Researcher: A loop tryptophan stands out at this site on interleukin-1, our target. Here are the target and the minibinder we start from.

Target: MIGKKPRNLTHGPPSTQHISAGEWGSGGGGGGEDNGGEALPSQLNPKTGKVNDLNQQVWALQGQTLVAVPQRAHVAPVTVTVITCKYPEALEQGKGDPIYLGIQNPEMCLFCKDVGGQPTLQLKEENIMELYYQDKPMKPFLFYRAKTGRTSTLESVAFPGWFIASSQEGQPIFLTSDLGTLYNTAFDLNIND

Starting binder: MKYIEYKSPDGEVYIQIVESETEDYKVRQVLMKAGDKPKLVQYNVKTKQFVMPGEGEALTLEEFLKEEPFKEVLEKLKEEGLLDILLKIILEE

Predicted starting complex, target first:
Amino acid sequence: MIGKKPRNLTHGPPSTQHISAGEWGSGGGGGGEDNGGEALPSQLNPKTGKVNDLNQQVWALQGQTLVAVPQRAHVAPVTVTVITCKYPEALEQGKGDPIYLGIQNPEMCLFCKDVGGQPTLQLKEENIMELYYQDKPMKPFLFYRAKTGRTSTLESVAFPGWFIASSQEGQPIFLTSDLGTLYNTAFDLNIND
Amino acid sequence: MKYIEYKSPDGEVYIQIVESETEDYKVRQVLMKAGDKPKLVQYNVKTKQFVMPGEGEALTLEEFLKEEPFKEVLEKLKEEGLLDILLKIILEE
Repeated sequence: MIGKKPRNLTHGPPSTQHISAGEWGSGGGGGGEDNGGEALPSQLNPKTGKVNDLNQQVWALQGQTLVAVPQRAHVAPVTVTVITCKYPEALEQGKGDPIYLGIQNPEMCLFCKDVGGQPTLQLKEENIMELYYQDKPMKPFLFYRAKTGRTSTLESVAFPGWFIASSQEGQPIFLTSDLGTLYNTAFDLNIND
Repeated sequence: MKYIEYKSPDGEVYIQIVESETEDYKVRQVLMKAGDKPKLVQYNVKTKQFVMPGEGEALTLEEFLKEEPFKEVLEKLKEEGLLDILLKIILEE
């Protein structure tokens, strides 16, 4: 028999309360643009920043896999990219803002795929703005960002009930449906641009 | 939710198994450490296939036991007398 619960349990699952659009500052969310035929400069860029989990781990790229590791002098945290999908009405309501999520250098996007009968989190070489400009939500690349205080959960749009999670030091980030006991599903997305 | 954890007295072995289940999926997430870096694998109870996070291919049990990312940790667990019970737990229907 193997089993002992870790001492550093989190309190119950993160809140699933919907946080209003606009959490990304002036460039976030769908809104405000006049559809009256004015041409705007084509200089839209995704927001960028860093990610911390509740155990003060950052996301870093090891080979072609994102891992969660403590921030140390030799660690180069990835810069994440975020842009809100412009078709929230085509998606499930009340689950937070649907976002595309990527990284820079190399330019890649996180996406979810069924492999071996399991929802898996992968990176794909992809330009996040090309996903954004599609005429429909690209669900495998979308996550519902639900804010709970200073942190957010990131639920796969393609696989309802499955969330981005981190585990022990140095392990890949992954998808889980087990909320709030062993895995961290709450992330501080420090978007500052 | 099914949860199993083992930590050896000397801290060299750590095993954590968490079962995640939704309407369409039943998956066991297995973290295994024997000395060096831990290894994480996911096992689907219905398809009987293993997947490493970030990989685009599934593995059979035979491939899981023989593939290099896991071979070393599994051999060390076997030396510790833990491999047979680990597999019994992972593969339990």

How do they meet?

Modeller: Every structure and outcome here comes from computation, not measurement. That tryptophan is target W162, and binder S20, T22, Y25 and V27 gather around it. Binder Q29 and L40 rest against target F174, while binder N44 and T47 hydrogen-bond to the target backbone at G117 and G116.

Researcher: Does S20L/E57K make the association less stable?

Modeller: No, it is predicted to become more stable, and this mutant becomes the current lead. In strand 2, leucine keeps the serine's contact with target W162 but cannot make its hydrogen bond to target T176. Binder position 57 only grazes target V115 either way. The contacts don't explain the gain, and neither replacement can be credited alone.

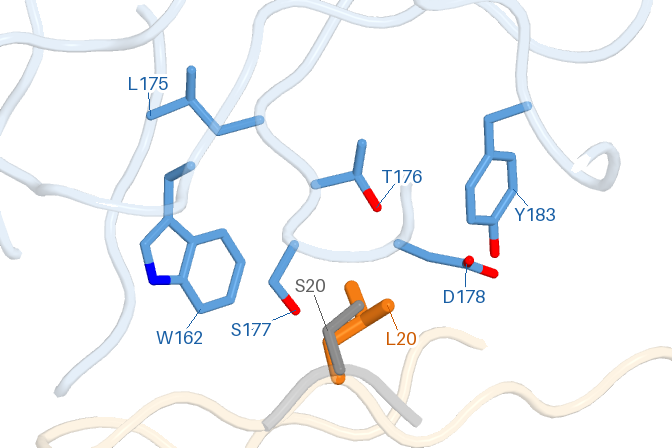
S20L near target W162 and T176, with the old side chain gray, the new one orange and target residues blue. The close-ups each come from a single predicted structure, whose polar contacts are dashed; a bond that most other predictions lack is treated as absent in the text.

Researcher: Is L20S/K37N/Q49L a stronger or weaker binder than the current lead?

Modeller: Stronger, by prediction, so it takes over. The restored serine only brushes target S177 and D178, and binder position 37 has no lasting contact. Leucine in strand 5 lies against target G116, as glutamine did, and binder N44 gains a hydrogen bond to target Q118. A nonpolar side chain may suit that glycine loop, though its effect isn't isolated.

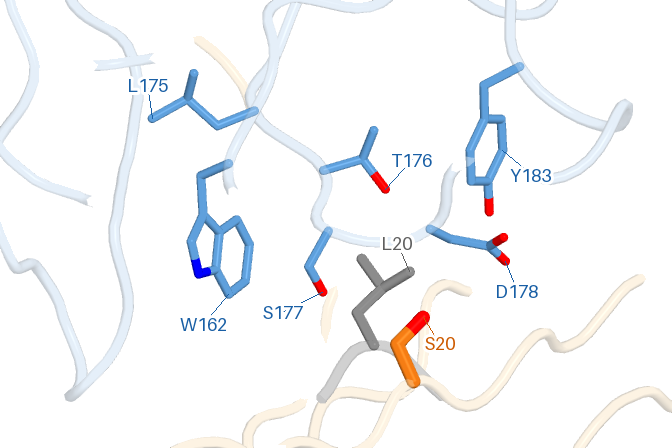
L20S beside target W162, S177 and D178.

Researcher: Does L40Y make this a better binder?

Modeller: No, a far worse one in the model, and L40 stays. This strand 4 leucine touches target Q171 and F174, and its backbone hydrogen-bonds to Q171. Tyrosine keeps only F174, the pose shifts, and binder N44 loses its bond to target Q118. The ring is probably too bulky here.

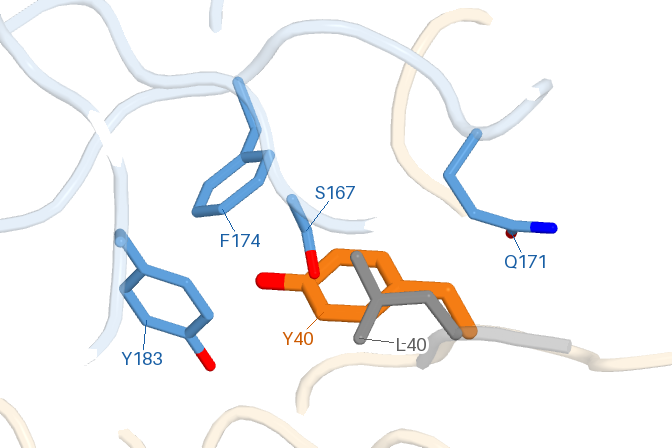
L40Y beside target Q171 and F174.

Researcher: How does T47N/E55T affect the bound state?

Modeller: It is predicted to be greatly destabilised, so both replacements are dropped. In the current lead, T47 hydrogen-bonds to the backbone of target G116, while binder E55 skims target T65 and Q122. The mutant has no reliable bound arrangement. Disturbing the threonine's bond is a plausible cause, but either replacement could be responsible.

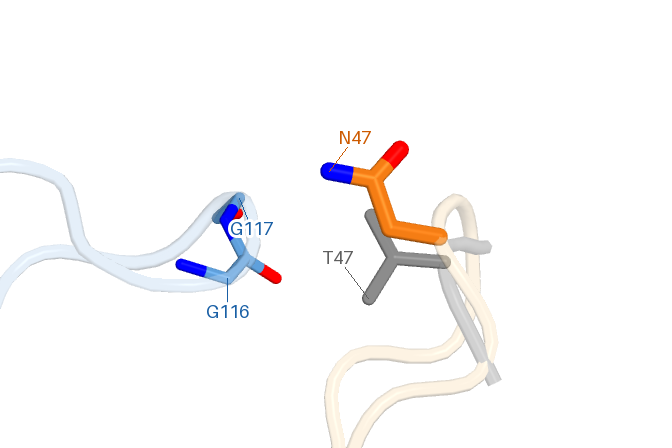
T47N near target G116 and G117.

Researcher: Does Q29W make the association less stable?

Modeller: No, computed stability is about the same, and Q29 stays. This strand 3 glutamine touches target F174 and Y183, hydrogen-bonding to the latter. Tryptophan loses the bond but touches both, along with target W162 and T176. Broader packing may offset the lost polar contact.

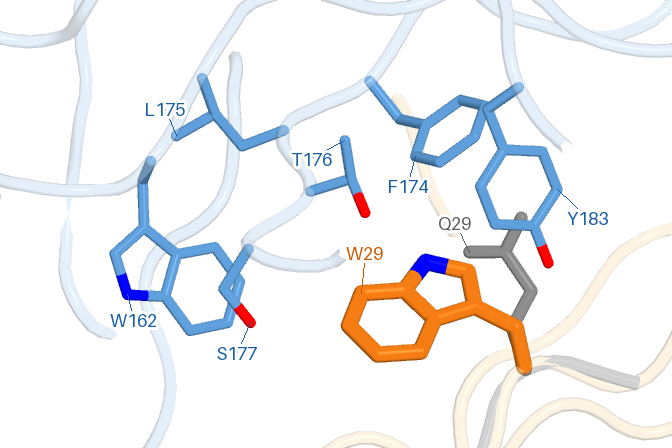
Q29W among target W162, F174, T176 and Y183.

Researcher: Is the G56D mutant stronger or weaker than the current lead?

Modeller: It is predicted to be stronger, and is carried forward. The loop glycine hardly reaches target V115, T120 and Q122, whereas aspartate forms a salt bridge with target K113. That charge pairing probably explains the gain, although contacts shift elsewhere too, with binder S20 regaining target W162 and T176.

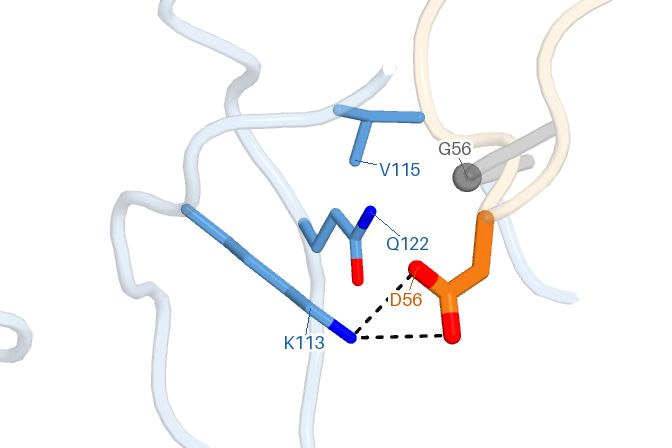
G56D near target K113, V115 and Q122, with the old binder laid onto the new pose.

Researcher: Does Y43N/V51Q/I89K make it a better binder?

Modeller: No, the prediction is far worse, with no dependable pose, and the current lead stands. Binder V51 normally sits against target V115 and Q118, binder Y43 just brushes Q118, and binder I89, in helix 3, has no stable target contact. Polar replacements could spoil the interface packing, the binder's fold, or both.

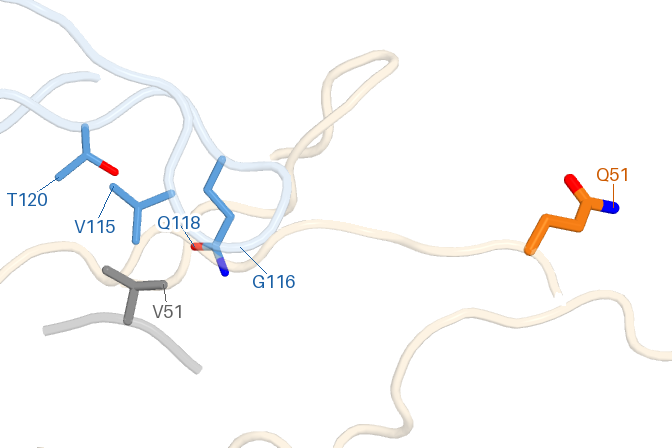
V51Q near target V115 and Q118, with the mutant laid onto the earlier design's pose.

Researcher: How would you characterise the impact of E5D on the bound state?

Modeller: It is essentially unaltered in the model, so E5 remains. This strand 1 glutamate has no persistent partner. Aspartate touches target L182, and binder Q16 gains a hydrogen bond to target Q168, but the added contacts bring no clear benefit.

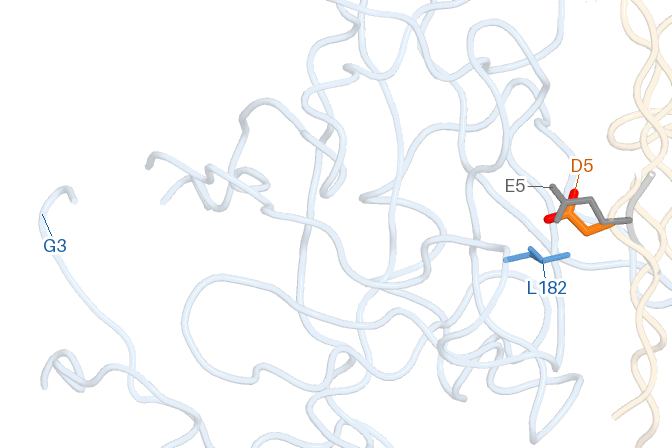
E5D near target G3 and L182.

Researcher: Does Y3K make the association less stable?

Modeller: No, predicted stability is about the same, and we keep Y3. Both side chains lean from strand 1 onto target L182, so lysine's hydrocarbon stem may stand in for the ring.

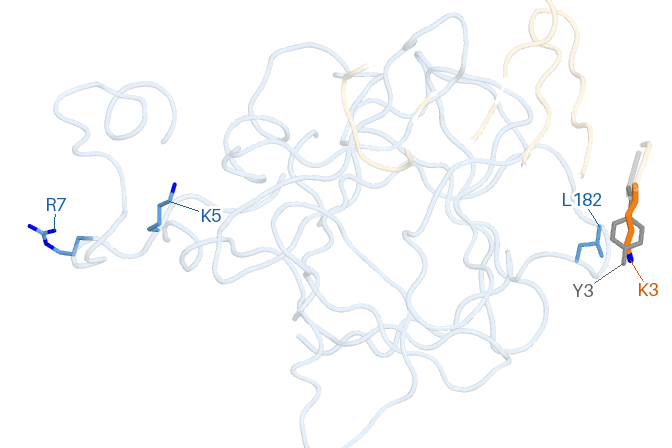
Y3K near target K5, R7 and L182.

Researcher: Is E55F stronger or weaker than the current lead?

Modeller: Weaker, as modelled, and it is set aside. This loop position hydrogen-bonds to target Q122 through its backbone with either side chain. Its neighbours gain contacts, but binder S20 leaves target W162, and binder E21 and Q29 lose bonds to target S177 and L175. Those distant losses may outweigh the local gains.

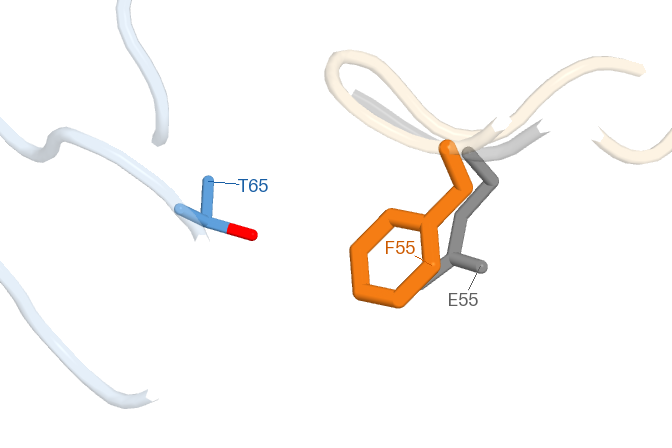
E55F beside target T65.

Researcher: Does Y25H make this a better binder?

Modeller: No, a worse one is predicted, so Y25 stays. From strand 3, tyrosine hydrogen-bonds to target D114 and nestles among target G117, Q118, P119, F159 and W162. Histidine keeps only P119, F159 and W162. It seems too short to fill this pocket and reach the aspartate.

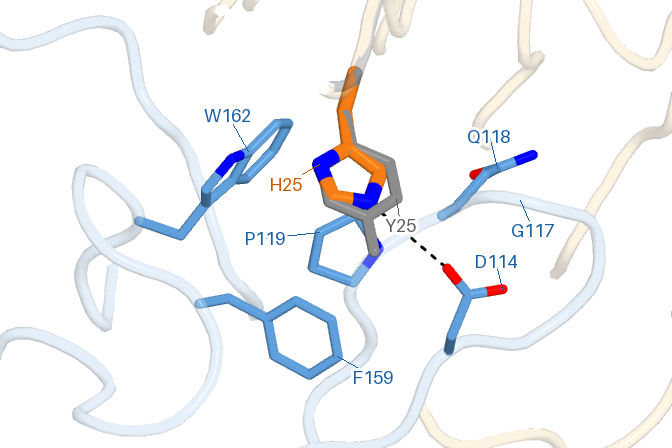
Y25H among target D114, P119, F159 and W162.

Researcher: What does K2W do to the bound state?

Modeller: The model has it stabilised, making this mutant the current lead. Lysine, at the binder's N-terminal end, only grazes target D178, and tryptophan finds no lasting partner. Binder M1 gains contact with D178, while binder Y25 loses target Q118. The effect may be indirect, as the contacts offer no clear explanation.

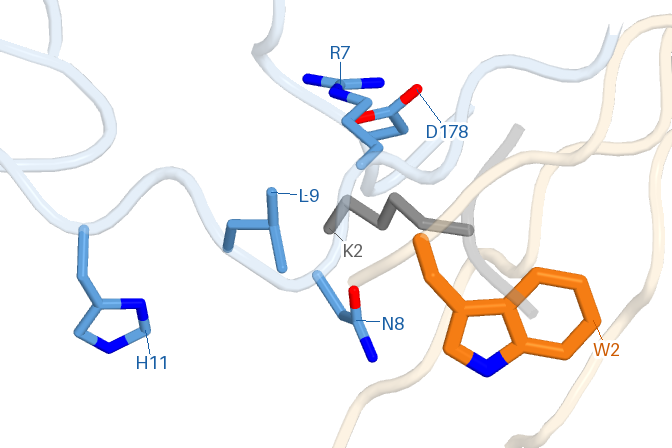
K2W near target R7, L9 and D178.

Researcher: Does Y3R/I4E/P9K make the association less stable?

Modeller: Yes, it is predicted to be less stable, and none is kept. Arginine makes a salt bridge with target D178 but gives up tyrosine's packing against target K5, R7 and L182. Glutamate loses isoleucine's contact with target K4, and binder position 9 stays unengaged. The new charge pair apparently cannot make up for the lost packing along strand 1.

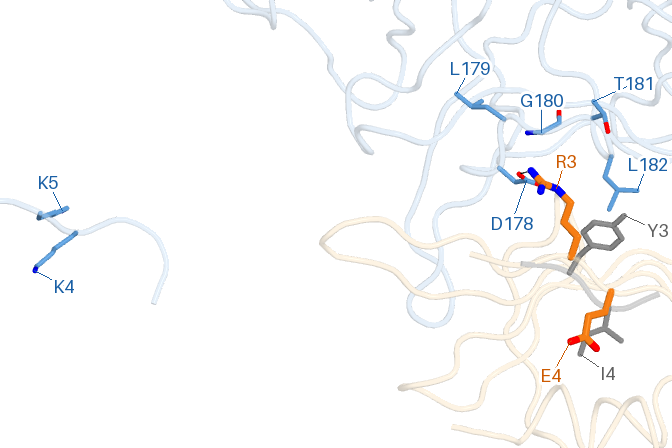
Y3R/I4E near target K4, K5, D178 and L182.

Researcher: Is Y6F/Y25N stronger or weaker than the current lead?

Modeller: Far weaker, by prediction, so it is discarded. Asparagine retains only target W162, losing the bond to target D114 and the rest of the pocket. Binder position 6 also lets go of target I2. Alongside Y25H, this suggests position 25 needs tyrosine's reach, though Y6F may share the blame.

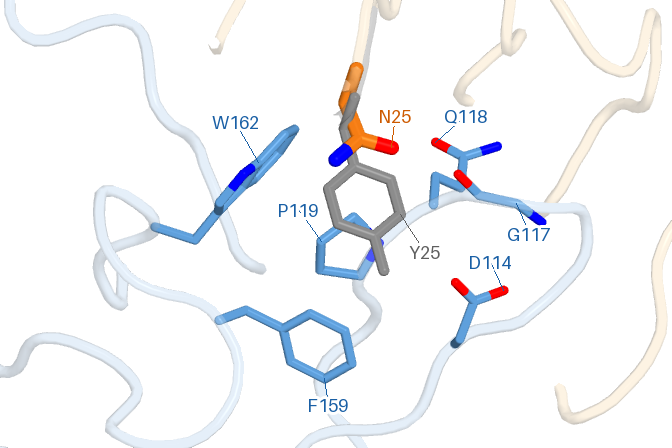
Y25N among target D114, P119, F159 and W162.

Researcher: Does I4V/P9K/V27I make it a better binder?

Modeller: No, it is modelled as worse, and the current lead holds. Binder V4 keeps target K4 and adds target I2, binder K9 has no steady partner, and binder I27 touches target Q118 and W162 as valine did. However, binder S20 loses target W162 and T176. The larger isoleucine might crowd that area, but no mutant tests it alone.

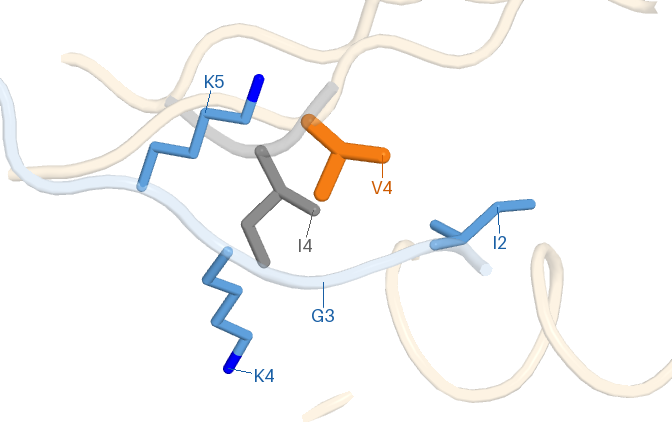
I4V beside target I2 and K4.

Researcher: How would you characterise the impact of V13G?

Modeller: The computed bound state is greatly destabilised, with no trustworthy pose, so V13 stays. This valine makes no sustained contact with the target. Valine favours strands and glycine loosens them, so the replacement probably undermines strand 2 and the sheet that presents the binding residues.

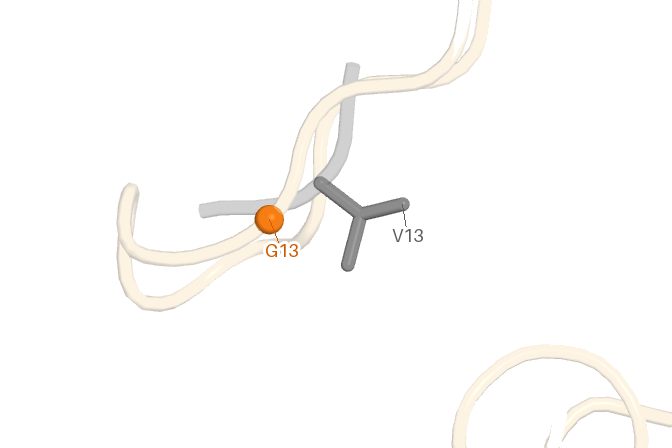
V13G, with the mutant laid onto the earlier design's pose and no target residue close enough to draw.

Researcher: Does P38V/D56L make the association less stable?

Modeller: Yes, much less stable in the prediction, and neither is adopted. Valine preserves proline's packing and backbone bond with target Q171. Leucine touches target Q122 but forfeits the salt bridge to target K113. That loss fits the G56D result, although removing a loop-stiffening proline could also matter.

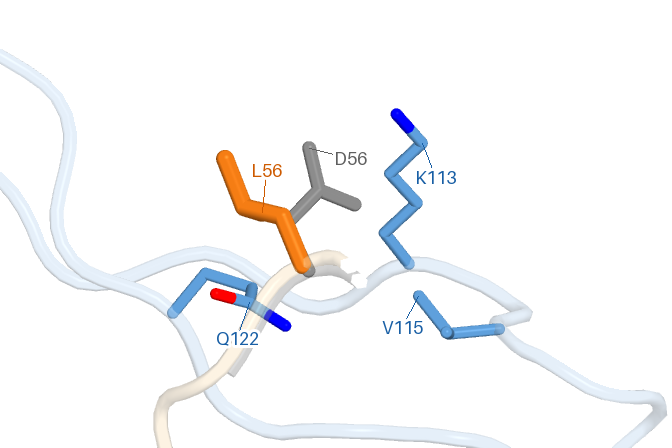
D56L near target K113, V115 and Q122.

Researcher: Is K7Y/E55F stronger or weaker than the current lead?

Modeller: It is expected to be weaker, and isn't kept. Binder position 7 has no regular target contact either way. Phenylalanine now lies against target Q64 and T65, and the backbone bond to target Q122 disappears. Since E55F was also unfavourable alone, it is the likelier cause.

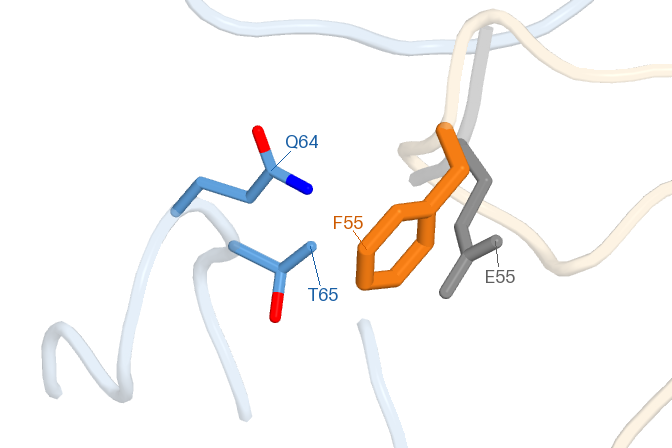
E55F beside target Q64 and T65.

Researcher: Which design comes out best overall?

Modeller: The one carrying K2W/K37N/Q49L/G56D/E57K, with serine back at position 20. It is predicted to bind far better than the start, and its interface is modelled with confidence.

Final binder: MWYIEYKSPDGEVYIQIVESETEDYKVRQVLMKAGDNPKLVQYNVKTKLFVMPGEDKALTLEEFLKEEPFKEVLEKLKEEGLLDILLKIILEE

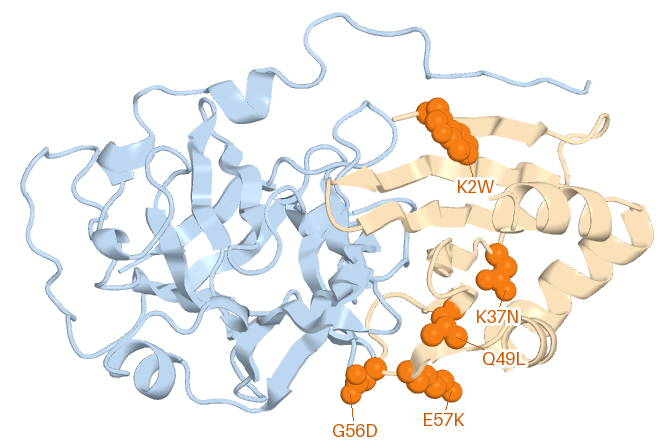
The final complex, with the target pale blue, the binder pale orange and side chains that differ from the start as orange spheres.

Researcher: So what does this target want from a binder?

Modeller: The predictions favour tyrosine at binder position 25, reaching target D114 while packing against target P119, F159 and W162. They favour aspartate at 56 opposite target K113, and leucine over tyrosine at 40 against target F174. On less direct evidence, they support binder T47, L49 and V51 along target V115 to Q118, and binder Y3 and I4 against the target's N-terminal segment. Binder position 29 accepts glutamine or tryptophan.

They argue against shortening binder Y25, putting phenylalanine at 55, or giving up the charge at 56. They also disfavour glycine at 13, where valine seems to support the binder's sheet without steadily touching the target.